TT_C1581 is a UPF0145 family protein from Thermus thermophilus. The site addressed here comprised its N-terminal strand and the face of a neighbouring helix, and the binder was a nanobody. All structures and binding effects described below were computed, and none was measured.

Target sequence: MGVMEILVSTLEAVPGYRVAQVLGVVKGSTVRSKHLGKDLLAGLRTLVGGELPEYTEMLQEAREVAEARMLEEARRLGAHAVLGVRYATASVMQGAAEILVYGTAVRLEPARER

Starting nanobody: EVQLLESGGGEVQPGGSLRLSCAASGFTIKSYETSWYRQAPGKQREWVSTIFNSISTPYAESVKGRFTISRDNAKNTLYLQMSSLRAEDTAVYYCAKEEKEPLNPNITLYKTYWGQGTLVTVKP

Predicted starting complex, target first:
């Protein structure tokens, strides 16, 4: 059994490490229909605070898919970490939106201690 | 201890089908994202598909429409149904558990655990 680890951070550094090599920009995206939930709402439950759990689950999965795609790019480059990670959304067509995540893939090495 | 045991690999003719299985232990498969990866000779390991607790299961473009990921929560087992196999699908296939661990508010550690793999050979 094997284990692979990649650190993901919105920061430009990891405490205790220095960037040994910059491997490039990596990104992942997914596109979701904004109208997908209308049929799910046909059996709408009593509104509570305006949150619809079915939409929350869809959006969480969409972010996770985008993250997985970014990490696959990072893995192919042999990265130890993806730094400066950002999330973005955009309308790509009527009734659809893109969820995008991106960052800089790097290799790390321990910072020299004196 | 997390263990993943892949099985169902073998030789198959082009256009054929195989079903891979992955018996999981040390965690409840329902509670985690689980994936298939593959590594062809001389190439880097690549992602094939992931199953989330959701309405969709994304696939790598090269296998979309031909492979289906599924699981049996009662058996704690992940599956990959492969059809319309091609020579390019020849690889060792790995079952994987995906995990993320927030280390602090700004840093998350992503871990992928995988087993020893099962060989799929599609003869030319």
């Amino acid at each position: 059994m094997g284990v692979m680890e990649i650190l993901v951070s919105t920061l430009e550094a990891v405490p205790g490490y220095r960037v040994a090599q910059v491997l490039g920009v990596v990104k992942g995206s997914t596109v979701r229909s904004k109208h997908l939930g209308k049929d799910l709402l046909a059996g709408l439950r009593t509104l509570v605070g305006g949150e619809l759990p079915e939409y929350t689950e869809m959006l969480q999965e969409a972010r996770e898919v985008a993250e997985a795609r970014m990490l696959e790019e990072a893995r192919r480059l042999g990265a130890h970490a993806v730094l400066g990670v950002r999330y973005a959304t955009a309308s790509v067509m009527q009734g659809a939106a893109e969820i995008l995540v991106y960052g800089t893939a790097v290799r790390l090495e321990p910072a020299r201690e004196r | 201890e997390v263990q993943l045991l892949e099985s169902g690999g073998g030789e198959v003719q082009p256009g054929g089908s195989l079903r891979l299985s992955c018996a999981a232990s040390g965690f409840t498969i329902k509670s985690y994202e689980t994936s298939w990866y593959r590594q062809a000779p001389g190439k880097q390991r690549e992602w094939v598909s992931t199953i989330f607790n959701s309405i969709s299961t994304p696939y790598a473009e090269s296998v979309k429409g031909r492979f289906t990921i599924s699981r049996d929560n009662a058996k704690n087992t992940l599956y990959l149904q492969m059809s319309s196999l091609r020579a390019e699908d020849t690889a060792v296939y790995y079952c994987a558990k995906e995990e993320k661990e927030p280390l602090n508010p700004n840093i998350t550690l992503y871990k992928t655990y995988w087993g020893q793999g099962t060989l799929v050979t599609v003869k030319p």

Numbering is sequential along each chain and follows no antibody scheme, and residues belong to the nanobody unless marked as the target's. In the starting model, CDR3 and the adjoining framework ran along the target strand, with T108, Y110, T112 and W114 forming backbone hydrogen bonds to target V8, I6, M4 and G2. CDR2 and other framework residues covered the helix. Each candidate was built on and compared with the template, the best design up to that point.

## Candidate 1: positions 98 and 106

The changes E98→Q and N106→H both fell in CDR3. E98 had no persistent partner, while N106 made a backbone hydrogen bond to target S9 and rested against target L11. Predicted affinity increased, and the candidate became the template.

H106 kept the same contacts, Q98 grazed target A68 and L71, and framework R45 gained a salt bridge to target E72. Removing a negative charge near a glutamate-rich helix may have helped, but neither change was tested alone.

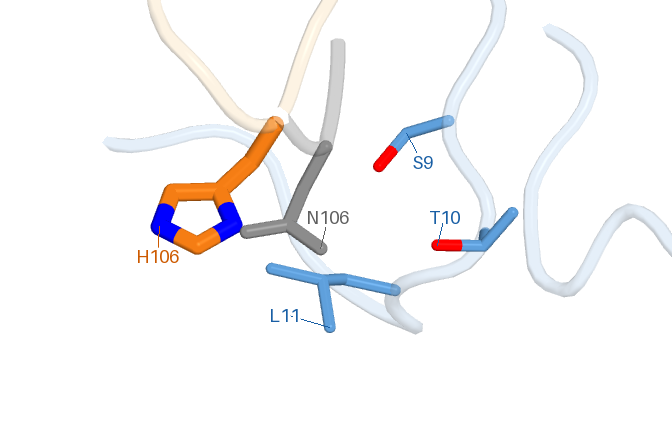
N106→H beside target S9, T10 and L11, with the old side chain in gray, the new one in orange and target residues in blue. Here and below, any dashes link polar atoms that lie close in one sampled model; the text follows the consensus of the predictions, so the two can differ.

## Candidate 2: positions 106, 108 and 109

This candidate combined H106→N, T108→I and L109→K. H106 had contacted target S9 and L11, T108 had paired with target V8, and L109 had lain across target E5 and L7. Predicted affinity was essentially unchanged, so the template stayed.

The backbone bonds at 106 and 108 survived, as main-chain contacts often do. K109 still leaned on target L7, suggesting that lysine's long aliphatic stem could partly stand in for leucine.

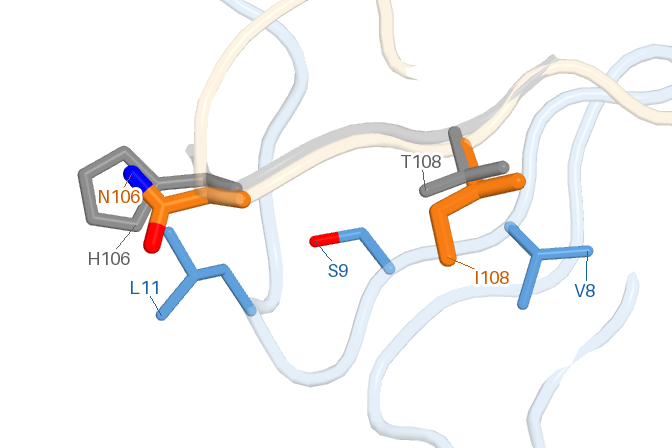
H106→N and T108→I with target V8, S9 and L11.

## Candidate 3: position 109

L109→S shortened the side chain that covered target E5 and L7. The change was predicted to destabilize the complex severely and was not kept.

The nanobody could not be placed reliably, so there were no new contacts to interpret. Loss of nonpolar cover over target L7 was a plausible cause, at least in this background.

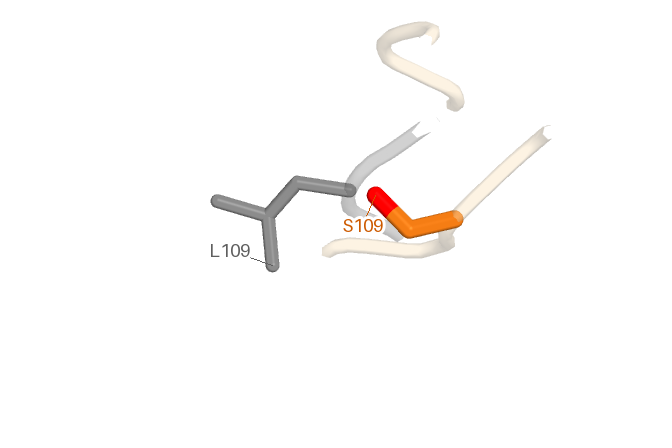
L109→S, with the old binder superimposed on the new pose.

## Candidate 4: position 53

In CDR2, N53→R replaced a residue that had no lasting contact with the target. The predicted effect was negative, and the template was retained.

R53 formed a salt bridge with target E57, but R45 lost its bridge to target E72, and Q44 let go of target R76. The new ion pair may have shifted the nanobody along the helix, at a cost that contacts gained by Y37 and W47 did not repay.

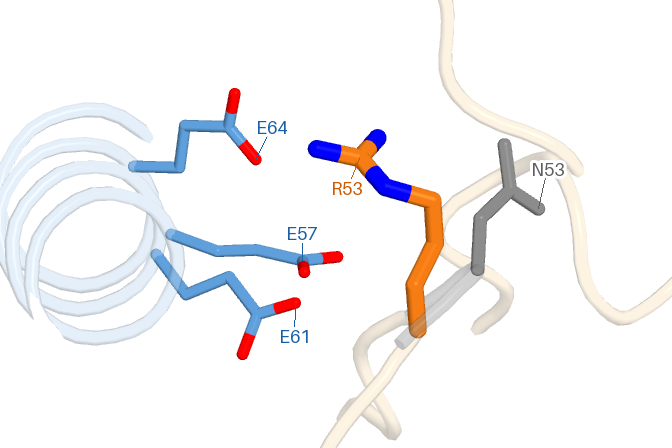
N53→R with target E57, E61 and E64.

## Candidate 5: positions 111 and 112

K111→R and T112→K altered neighbours in CDR3. K111 had formed a salt bridge with target E5, and T112 had paired with the backbone of target M4. Together they were expected to leave affinity about where it was, and neither was carried forward.

Both interactions persisted, and K112 added a salt bridge to target E72. R45 lost its own bridge to that glutamate, so one ion pair probably just replaced another.

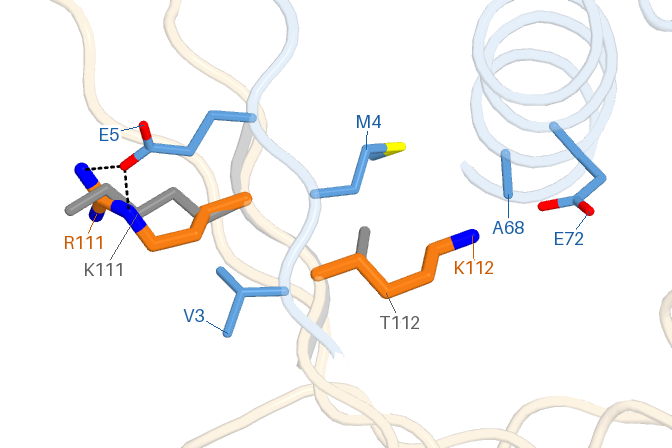
K111→R and T112→K with target V3, M4, E5, A68 and E72.

## Candidate 6: positions 98, 108 and 111

Q98→S, T108→I and K111→N came together. Q98 had lightly brushed target A68 and L71, T108 had bonded to the backbone of target V8, and K111 had held target E5. Predicted affinity decreased sharply, and the candidate was dropped.

I108 kept the backbone bond, but S98 had no stable partner and N111 only skimmed target M4 and E5. Since isoleucine at 108 had been tolerated in candidate 2, the shorter side chains at 98 and 111 were the likelier causes.

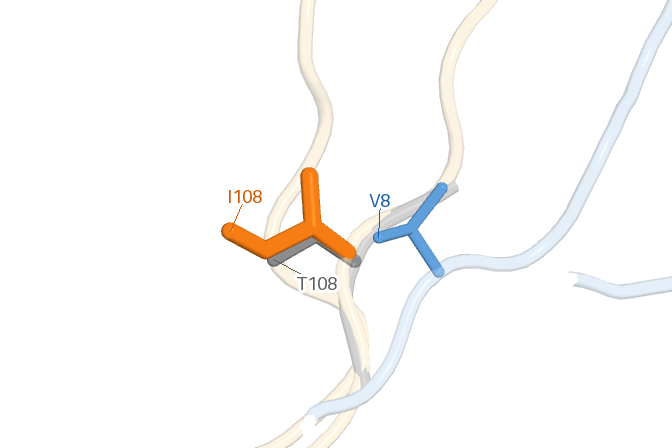
T108→I beside target V8.

## Candidate 7: position 113

Y113→W enlarged an aromatic residue that sat against target M1 and V3. It was expected to enhance affinity and entered the template.

W113 lay against target V3, while Q3 picked up target M1 and W114 settled onto target G2. The benefit may have come from this repacking around the target's N-terminus.

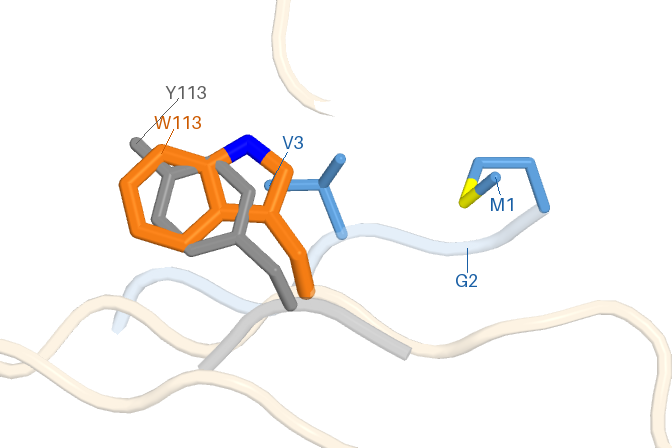
Y113→W with target M1, G2 and V3.

## Candidate 8: position 109

L109→S was tried again, now alongside W113, removing the leucine that lay over target E5 and L7. The predicted effect was strongly negative, leaving the template as it was.

Once more, no trustworthy binding geometry emerged. Whatever tryptophan added at 113 apparently could not make up for the missing leucine.

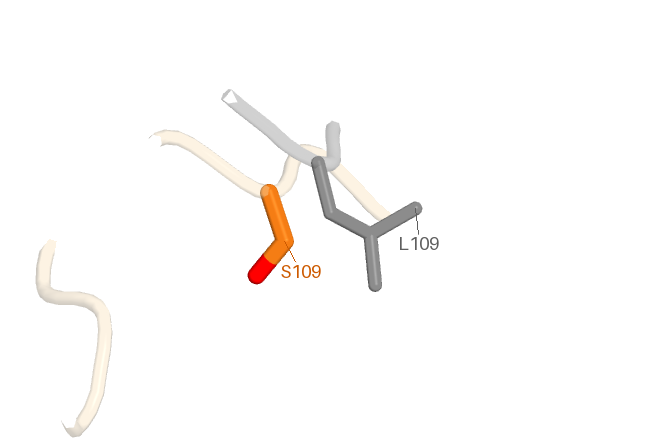
L109→S, shown with the old binder overlaid on the new pose.

## Candidate 9: positions 58, 109 and 113

Here P58→D in CDR2 accompanied L109→S and W113→Y. P58 had touched target V65, L109 had covered target E5 and L7, and W113 had rested on target V3. The combination was predicted to stabilize the complex, and all three changes passed into the template.

D58 formed a salt bridge with target R69, S109 hydrogen-bonded to target E5, and Y113 stayed on target V3. Y37 also gained a hydrogen bond to target E72. This sequence differed from candidate 3 only at 58, which isolated aspartate as the rescuing change. Its salt bridge probably anchored the nanobody well enough for serine to be accommodated at 109.

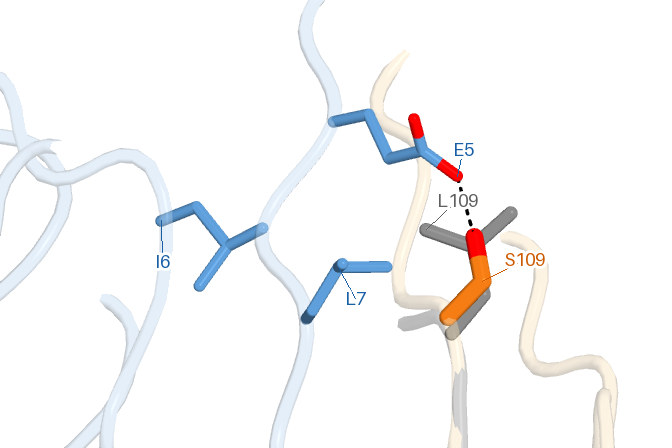
L109→S with target E5, I6 and L7.

## Candidate 10: position 112

T112→L replaced a threonine that paired with the backbone of target M4 and hydrogen-bonded to target R75. Predicted affinity increased, making this the new template.

L112 preserved the pairing and lay against target R75, which now hydrogen-bonded to Q98. Arginine has a nonpolar stem and a polar tip, and this arrangement may have satisfied both.

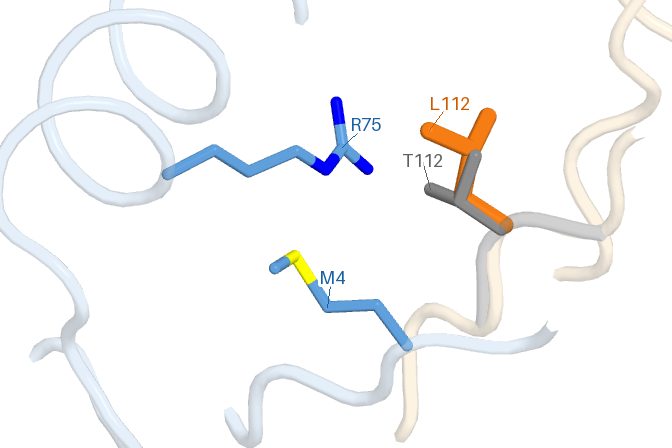
T112→L with target M4 and R75.

## Candidate 11: positions 103, 107 and 111

L103→W, I107→M and K111→N all lay in CDR3. L103 had only just reached target L7, I107 had nestled against target L7 and V14, and K111 had run alongside target E5. The set was expected to reduce affinity greatly and was discarded.

The modelled placement was too uncertain to explain the loss. K111→N had also featured in candidate 6, which made it a suspect, though it was never tested alone.

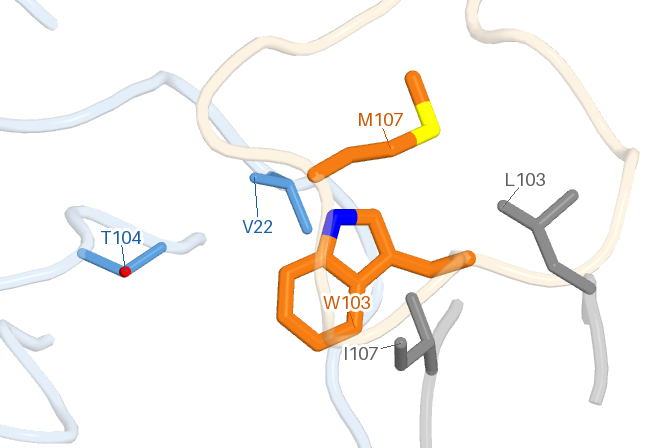
L103→W and I107→M with target V22 and T104, the old binder superimposed on the new pose.

## Candidate 12: positions 54 and 56

S54→G and S56→I removed hydroxyl groups from CDR2. S54 had made glancing contact with target E61 and E64, and S56 had hydrogen-bonded to target E61. A large decrease in predicted affinity followed, and the template stood.

No dependable model of the complex resulted. Isoleucine cannot reproduce serine's side-chain hydrogen bond, and glycine may have loosened the loop, but their contributions could not be separated.

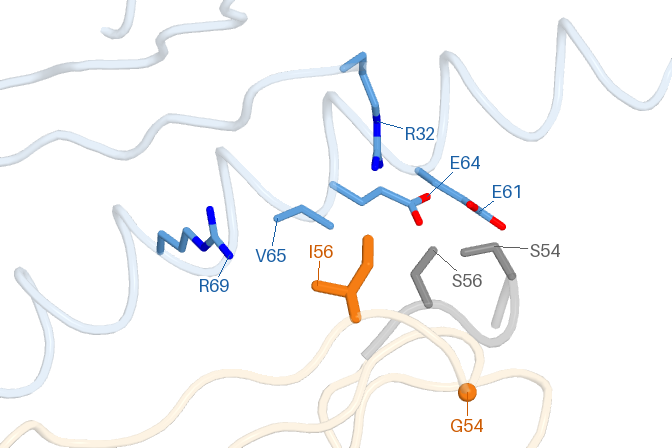
S54→G and S56→I with target R32, E61, E64, V65 and R69.

## Candidate 13: positions 52 and 108

F52→Y was paired with T108→I. F52 had covered target E64, V65 and A68, while T108 had bonded to the main chain of target V8. The predicted effect was roughly neutral, and the changes were not adopted.

Y52 remained on target V65 and A68, and I108 kept the backbone bond. Either aromatic ring seemed to suit this small nonpolar patch on the helix.

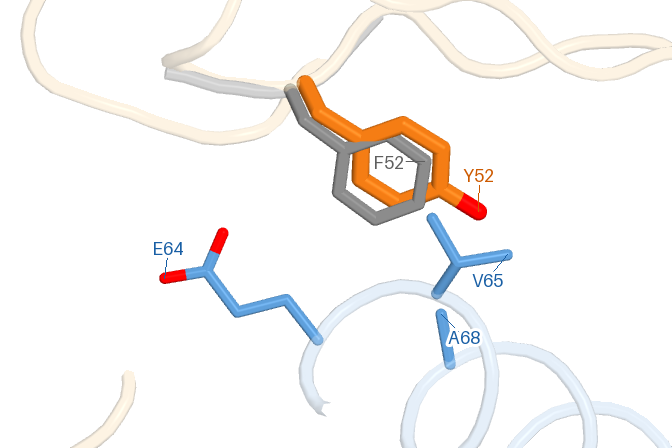
F52→Y with target E64, V65 and A68.

## Candidate 14: positions 54 and 112

This candidate carried S54→G and L112→E. S54 had sat at the fringe of target E61 and E64, and L112 had paired with target M4 while leaning on target R75. The changes were predicted to destabilize the complex, so the template was kept.

G54 scarcely reached target E61. E112 held the backbone pairing and formed a salt bridge with target R75, but Q98 lost its hydrogen bond to that arginine. The ion pair may not have repaid the cost of desolvating glutamate, although the glycine could also have been responsible.

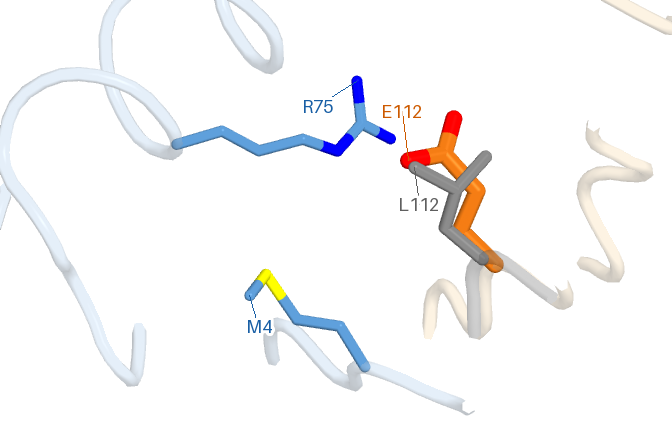
L112→E with target M4 and R75.

## Candidate 15: positions 98 and 108

Q98→Y and T108→L introduced bulkier side chains. Q98 had hydrogen-bonded to target R75, and T108 to the backbone of target V8. Predicted affinity decreased, and neither change was retained.

L108 maintained the backbone bond, whereas Y98 merely brushed target E72, and Y37 lost its hydrogen bond to target R75. Disruption of the polar network around that arginine seemed the likelier cause, though an effect of L108 could not be excluded.

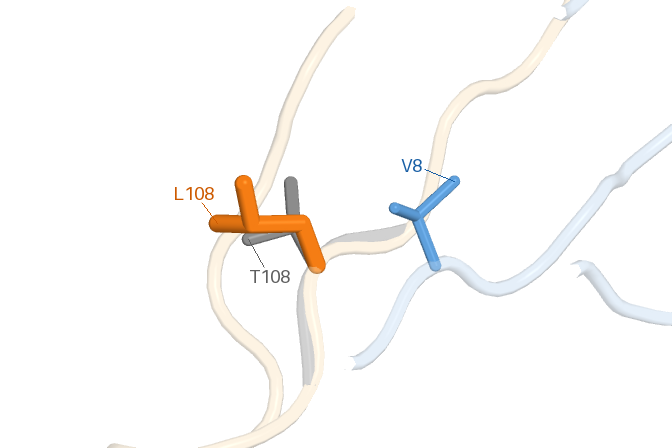
T108→L beside target V8.

## The best design and what the target wants

Candidate 10 was the best overall, with predicted affinity far above that of the start. It carried P58→D, E98→Q, N106→H, L109→S and T112→L.

Final nanobody: EVQLLESGGGEVQPGGSLRLSCAASGFTIKSYETSWYRQAPGKQREWVSTIFNSISTDYAESVKGRFTISRDNAKNTLYLQMSSLRAEDTAVYYCAKQEKEPLNPHITSYKLYWGQGTLVTVKP

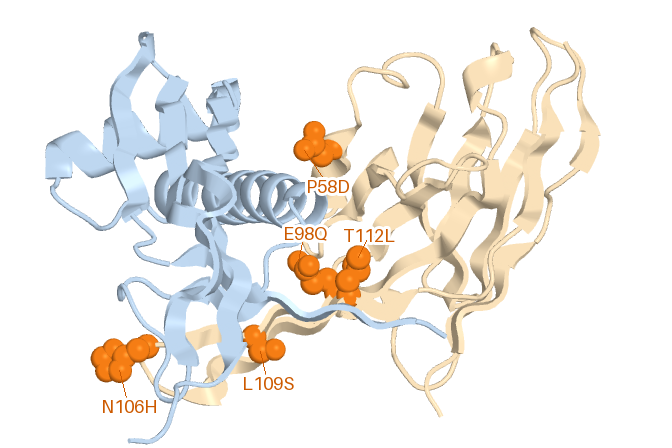
The whole final complex, with the target in pale blue, the nanobody in pale orange and side chains that differ from the start as orange spheres.

The predictions favored a binder that paired with the target's N-terminal strand through the backbone at 108, 110, 112 and 114. Nonpolar and aromatic side chains flanked that pairing, with I107 on target L7 and V14, Y110 on target V8 and L71, and rings at 113 and 114 over the N-terminus. A long, positive residue at 111 suited target E5.

On the helix, they favored aspartate at 58 facing target R69, an aromatic ring at 52 over target V65 and A68, and serine at 56 beside target E61. Target R75 was best served by leucine at 112, with hydrogen bonds from Q98 and Y37.

The predictions argued against serine at 109 without D58, and against new salt bridges that displaced existing contacts. More tentatively, because these changes came in groups, they disfavored asparagine at 111, serine or tyrosine at 98, and removal of the CDR2 serines.